# A minibinder against a YfiR/HmsC family protein

The binder covers a surface of helices, loops and a short stretch of strand on a YfiR/HmsC family protein from Sphingomonadales. All structures are models, and only calculation decides whether an edit strengthens, weakens or maintains binding.

Target sequence: MPTLTSSAAAQRSDNTIQVLGRALSFLVPPFSGSITVAIVYEPGNQASVAEAEAMQRALRSGIRAGGVTLRPRMVASNALAQLDGARVAFVTRGINYGRVSAAAGPRSILTVSSDRRCATSGQCVMSISSGGRIQILVSRAAARAANLRFNTSFLMLVTEV

Starting binder, the initial lead: MDENLTREEKARRALRHLRREYRRARREPADGDDLIIRKFDLVSNFITLMRYIFGGDDNDEYAEELKAILNE

Co-folded model of the target and the binder:
């Protein structure tokens, strides 16, 4: 009788997804409908690959979060042209954040990482950290560089860096 | 009942509703990060209502009161 016992990691991934999808409604204009999330990973980095696989499993073939359906696409760091068509990039730990942000910014892709340092260094638009309670950090500089704007009330829900 | 309210009265009603719901959510123990998700939903609903009241654009007029509620 396994009442499904969510591991802490599985619960954090699900909550991260629910927060991410809801954040997209605060963009101006909001994202809506089916949104491709590029899960960007470094093939030679075990931690990056493990995080990417966990996110892919959590998103399955698509999951409803807020006003969007989030669908995964695995994108290797050596194939960043495959970011085309994605609106969100989940940037895994252990990857060169700067390279990913340089590819994502001109495409107006919202970059998000589990690593606080991605947002605090201005390389990701958002960091959703899960080392306990969820904390959401937003870099307005990175958002501006990607031509993304959030509703003012959203900024009251997050920590600006 | 809403047809005779001013836009300000409608906005104040929306703020009182949000404050009540947020207070309720804070008092209940939550599994994991349910409060954060509920907070996002409450603010999203508030923004949607404010857009209806004020004709579709962002309205910052009540931002400080929203901030005060969220920081209680």

The binder's second helix lies across target Arg22, Phe26, Ile134 and Leu157, while its third meets target Met156. Below, residues numbered 33 to 70 are the binder's, and all others are the target's.

## The middle of helix 2

The edit p.Ser44Gly is computed to be favorable. Ser44 rests against target Phe26, whereas glycine scarcely reaches it, and binder Arg51 gains a hydrogen bond to the backbone of Leu27. Removing the side chain may let the helix settle better. This becomes the current lead.

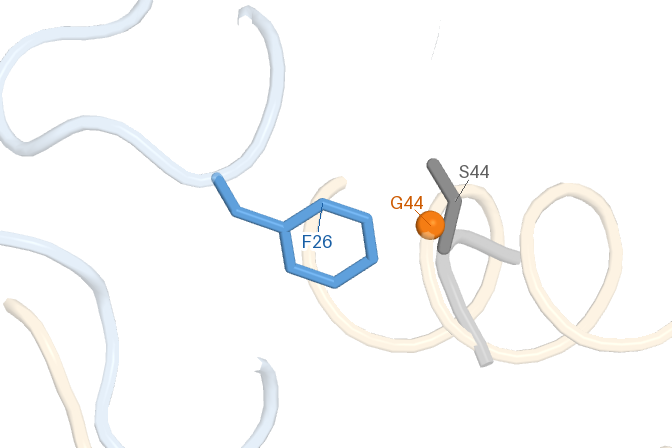
The site of p.Ser44Gly beside Phe26, with the old side chain gray, the new residue orange and the target blue. In every panel, a dashed line is a polar contact in that particular model; the description keeps to bonds found in a majority of the models.

Variant p.Ile37Phe/p.Phe40Tyr/p.Asp58Gly/p.Asp60Glu is expected to be a far weaker binder. No reliable arrangement emerges. In the lead, Phe40 sits among largely nonpolar target residues, where a hydroxyl may fit poorly. However, Ile37 on Arg22, the Asp58 salt bridge to Arg149 and the Asp60 hydrogen bond to Thr152 are also altered.

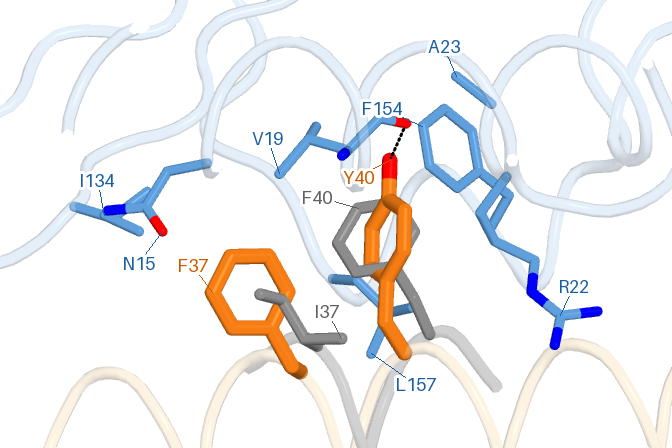
Edits p.Phe40Tyr/p.Ile37Phe with target Val19, Arg22 and Phe154.

With p.Ile36Leu/p.Phe40Leu/p.Ile47Val/p.Ala63Asp, a stronger binder is expected. Leu36 adds target Ile136 to its Ile134 contact. Leu40 gives up Ala23, Phe26 and Leu157 but picks up Val19, and Val47 trades Ser153 for Phe26. On helix 3, Asp63 leans on Met156 and accepts a hydrogen bond from Thr152, which alanine cannot do. The credit cannot be divided, and all four edits enter the current lead.

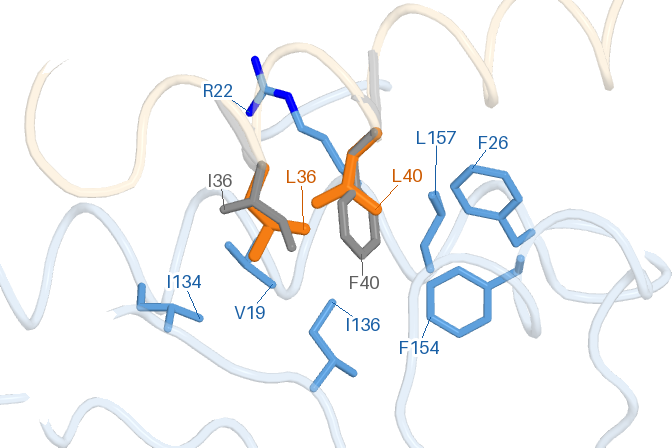
Edits p.Phe40Leu/p.Ile36Leu with target Val19, Ile134 and Ile136.

## The two ends of helix 2

Computed binding is essentially unchanged by p.Leu36Phe. The ring meets target Ile134 and Ile136 just as leucine does, while binder Leu40 shifts from Phe154 to Leu157. Extra nonpolar bulk seems to fit without adding anything, and Leu36 stays.

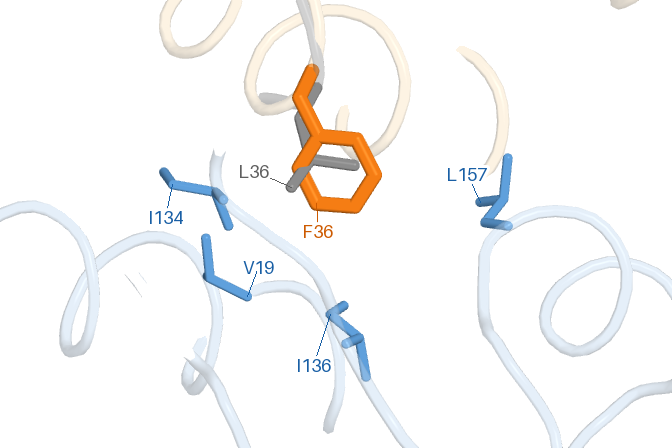
Edit p.Leu36Phe with target Ile134 and Ile136.

The combination p.Asp33Gln/p.Leu40Arg/p.Arg51Phe/p.Leu66Phe is computed to be about neutral. The binder docks differently, and none of the new residues keeps a consistent contact. Asp33's hydrogen bonds, Arg51's backbone bonds and the packing of both leucines disappear, so the contacts do not explain the tie. It offers no evidence that arginine suits the original pocket, and the lead stands.

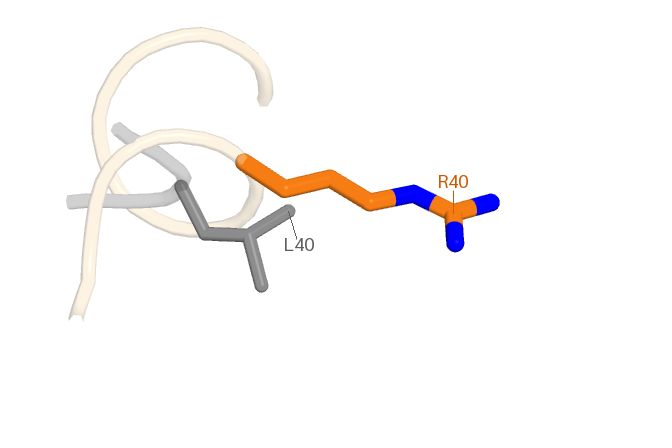
Edit p.Leu40Arg, with the old binder laid onto the new pose and no target residue near enough to draw.

For p.Leu36Met/p.Val47Thr, expected binding matches the current lead's, which is retained. Methionine preserves the contacts with target Ile134 and Ile136. Thr47 exchanges packing on Phe26 and Asn151 for a hydrogen bond to Ser153, while Asp33 loses its bond to the Ile134 backbone. The gains and losses may cancel.

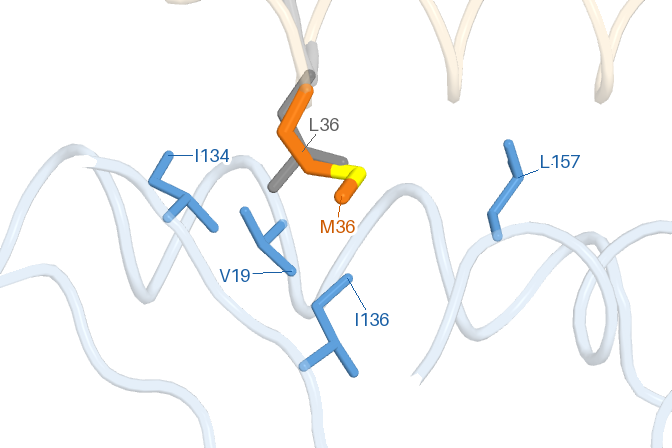
Edit p.Leu36Met with target Ile134 and Ile136.

A weaker binder is expected from p.Arg51Asn/p.Leu66Phe. Arg51 reaches the backbone of target Ser25 and Leu27 and lies against Pro30, while asparagine, probably too short, holds no partner. Phe66 keeps Met156 but loses Ser153, and the contacts of Val47 and the Asp63 hydrogen bond also go. Either edit could be responsible.

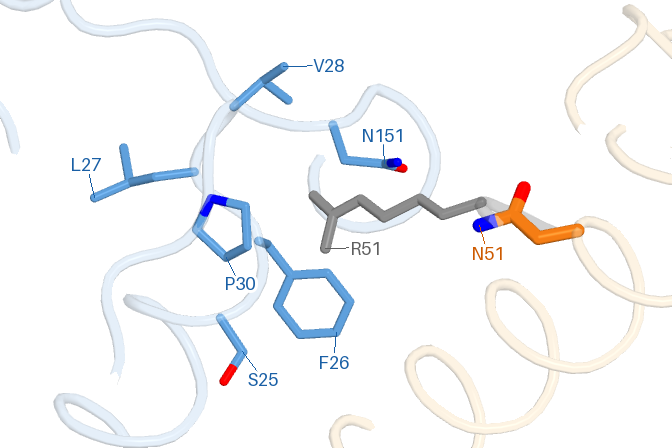
Edit p.Arg51Asn with target Ser25, Leu27 and Pro30.

Variant p.Asp33Glu/p.Ile37Glu/p.Phe46Met/p.Lys67Pro is computed to be strongly unfavorable. It yields no trustworthy complex. The edits lengthen the side chain that bonds to target Asn15 and put a charge where Ile37 lies on Arg22; Phe46 has no regular partner to lose. Proline, lacking a backbone NH, may also disrupt helix 3 where it meets Met156.

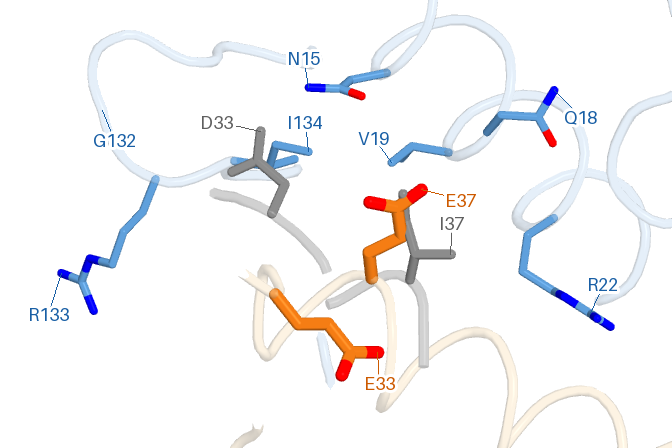
Edits p.Ile37Glu/p.Asp33Glu with target Asn15, Arg22 and Ile134.

Likewise, p.Asp33Pro/p.Lys39Arg/p.Asp41Pro/p.Lys67Leu is expected to be a much weaker binder. Its placement is uncertain. Proline can supply neither Asp33's hydrogen bonds nor Asp41's salt bridge to target Arg22, and at 41 it probably distorts the helix. Any effect of replacing the lysines on Leu157 and Met156 is hidden.

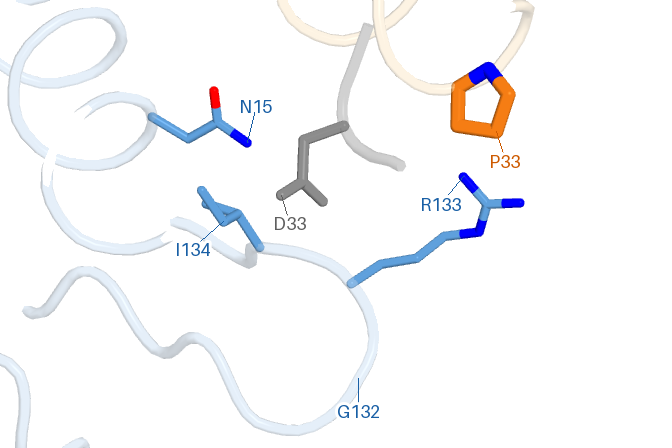
Edit p.Asp33Pro, laid onto the earlier design's pose, with target Asn15 and Ile134.

The pair p.Leu36Arg/p.Phe46Gln is computed to be unfavorable. The binder moves to another pose, in which Arg36 has no lasting contact and Gln46 only grazes target Phe26, Ser153 and Leu157. A charge plausibly suits the Ile134 and Ile136 patch poorly, though losing Phe46 could affect the binder's own fold.

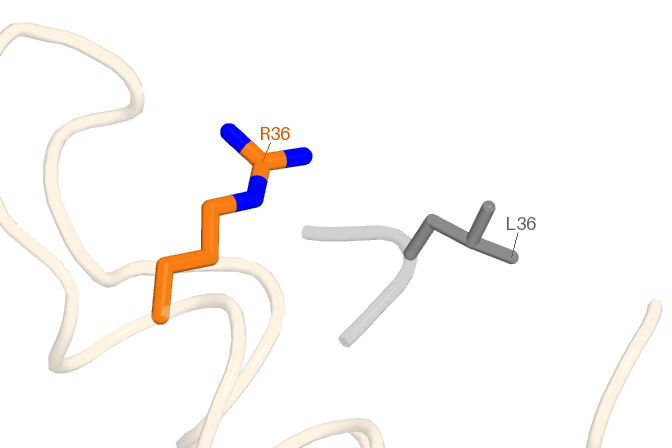
Edit p.Leu36Arg, with the old binder laid onto the new pose and no target residue within drawing range.

## Around target Met156 and Leu157

Reversing a charge with p.Lys67Glu is computed to be neutral. Both side chains lie against target Met156, suggesting that their methylene groups matter more than their charged tips. Lys67 remains.

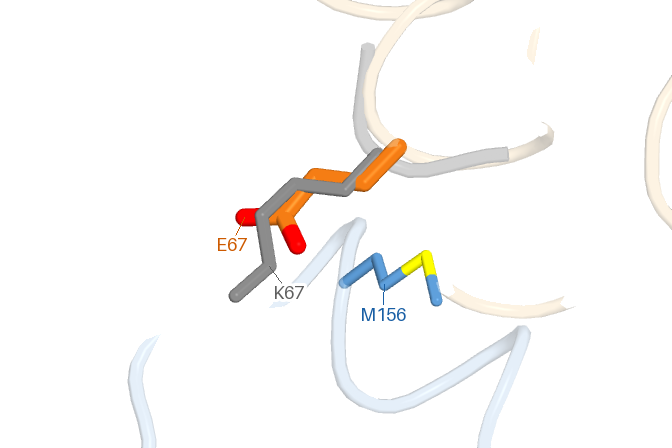
Edit p.Lys67Glu with target Met156.

Variant p.Lys39Gln/p.Lys67Arg is expected to bind about as well as the current lead and does not replace it. Arginine maintains the contact with target Met156. Gln39 only brushes Leu157, so the lysine's closer packing there appears dispensable.

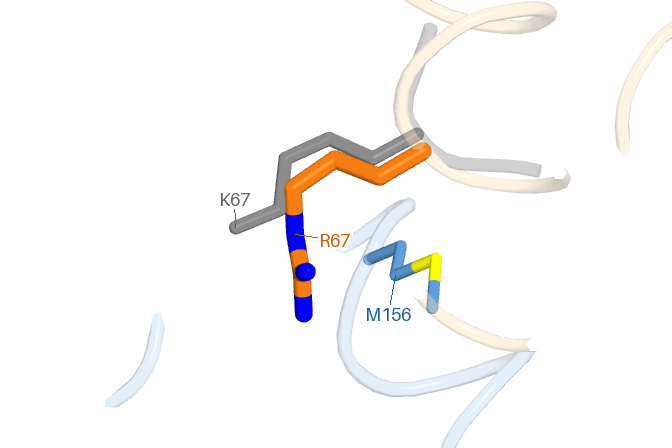
Edit p.Lys67Arg with target Met156.

The set p.Leu36Val/p.Asp41Gly/p.Val43Tyr/p.Leu66His is computed to be highly unfavorable. The shorter Val36 loses target Ile136, and Gly41 forfeits the Arg22 salt bridge. Tyr43 keeps Phe26 and Leu157 and adds Ser153. His66 leaves Met156 for Thr152 and a hydrogen bond to Ser153, while Asp63 loses its contacts. The new interactions apparently cannot offset losses spread across both helices.

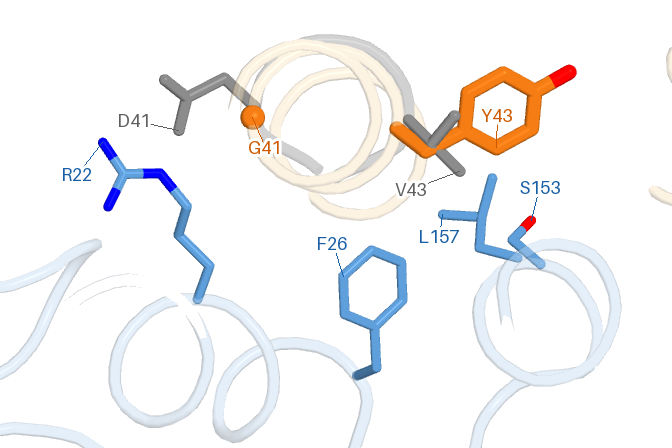
Edits p.Val43Tyr/p.Asp41Gly with target Arg22, Phe26, Ser153 and Leu157.

## The binder loop and its flanking helices

Variant p.Asn59Phe/p.Lys67Arg is expected to be a stronger binder. Asn59 has no regular partner, whereas Phe59 rests on target Asn151. Nearby, binder Asp57 gains packing on Val28 and a hydrogen bond to Asn151. Arg67 meets Met156 as lysine does and brought no gain alongside Gln39, so Phe59 is the likelier contributor, although it is never tested alone. Both edits join the current lead.

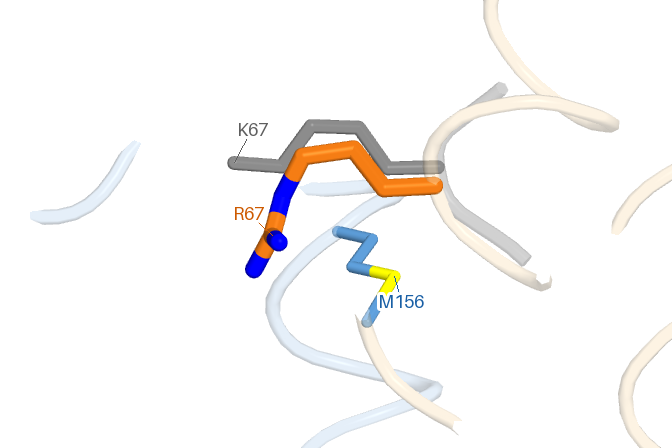
Edit p.Lys67Arg with target Met156.

A far weaker binder is expected from p.Val43Lys/p.Arg51Tyr/p.Asp57Asn/p.Leu66Met. No dependable pose is found. Lysine brings a charge to the site where Val43 meets target Phe26 and Leu157, which may be costly. The side chains holding the Ser25 and Leu27 backbone, Asn151 and Met156 also change, leaving the cause open.

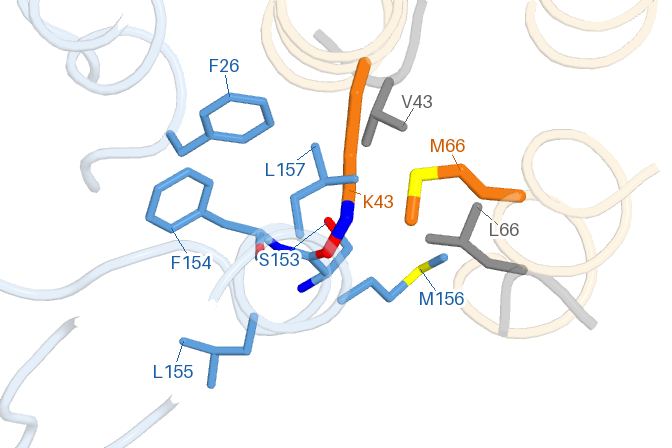
Edits p.Val43Lys/p.Leu66Met with target Phe26, Met156 and Leu157.

The edits p.Asp33Met/p.Asp41Tyr/p.Gly44Ala/p.Arg67Ser are together computed to be unfavorable. Met33 still touches target Asn15 and Ile134 and adds Ser130, but loses the hydrogen bonds. Tyr41 lies on Arg22 without a salt bridge. Ala44 restores packing on Phe26, as in the starting design, and Ser67 keeps Met156. Packing seems a poor substitute for these polar interactions.

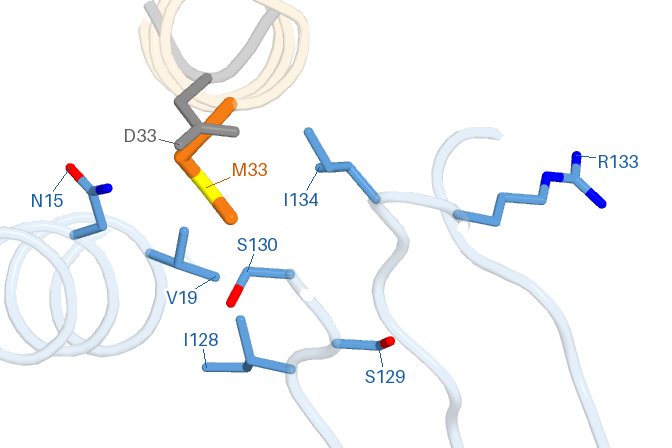
Edit p.Asp33Met with target Asn15, Ser130 and Ile134.

Variant p.Leu36Phe/p.Leu40Gln/p.Asp41Ala/p.Asp57Ala is expected to be a weaker binder. Phe36, neutral on its own earlier, adds target Val19. Gln40 bonds to the Val19 backbone but abandons Ile136 and Phe154. Ala41 cannot pair with the charge of Arg22, and Ala57 releases Val28 and Asn151. Any of these losses could contribute.

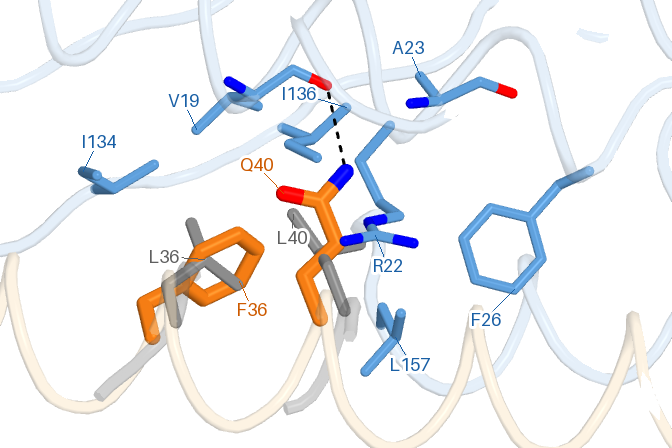
Edits p.Leu40Gln/p.Leu36Phe with target Val19, Ile134 and Ile136.

## What the surface asks of a binder

The best design carries p.Ile36Leu/p.Phe40Leu/p.Ser44Gly/p.Ile47Val/p.Asn59Phe/p.Ala63Asp/p.Lys67Arg. It is expected to be a far stronger binder than the start, and its interface is modelled with confidence.

Final sequence: MDENLTREEKARRALRHLRREYRRARREPADGDDLLIRKLDLVGNFVTLMRYIFGGDDFDEYDEELRAILNE

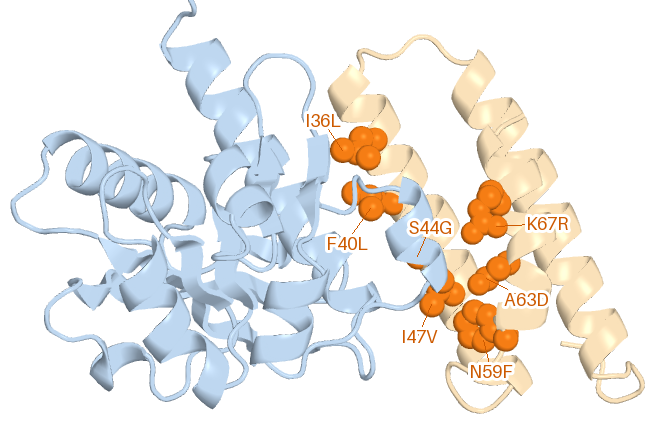
The final complex, with the target pale blue, the binder pale orange and side chains that differ from the start as orange spheres.

The predictions favor a nonpolar face on helix 2. Binder position 36 takes leucine, methionine or phenylalanine against target Ile134 and Ile136. Leu40 sits among Val19, Phe154 and Leu157, and Val43 and Val47 cover Phe26, with glycine preferred to serine at 44. Beyond that helix, Phe59 covers Asn151, and Leu66 and Leu70 lie on Met156. Position 67 tolerates either charge.

Around this packing, the models favor keeping polar anchors: binder Asp33 for target Asn15 and the Ile134 backbone, Asp41 for Arg22, Arg51 for the Ser25 and Leu27 backbone, Asp57 for Asn151 and Asp63 for Thr152.

They argue against helical prolines, charged or polar groups at 36, 40 and 43 in this pose, and trading anchors for packing alone. These warnings rest on combined edits, so they apply more firmly to the overall pattern than to any single position.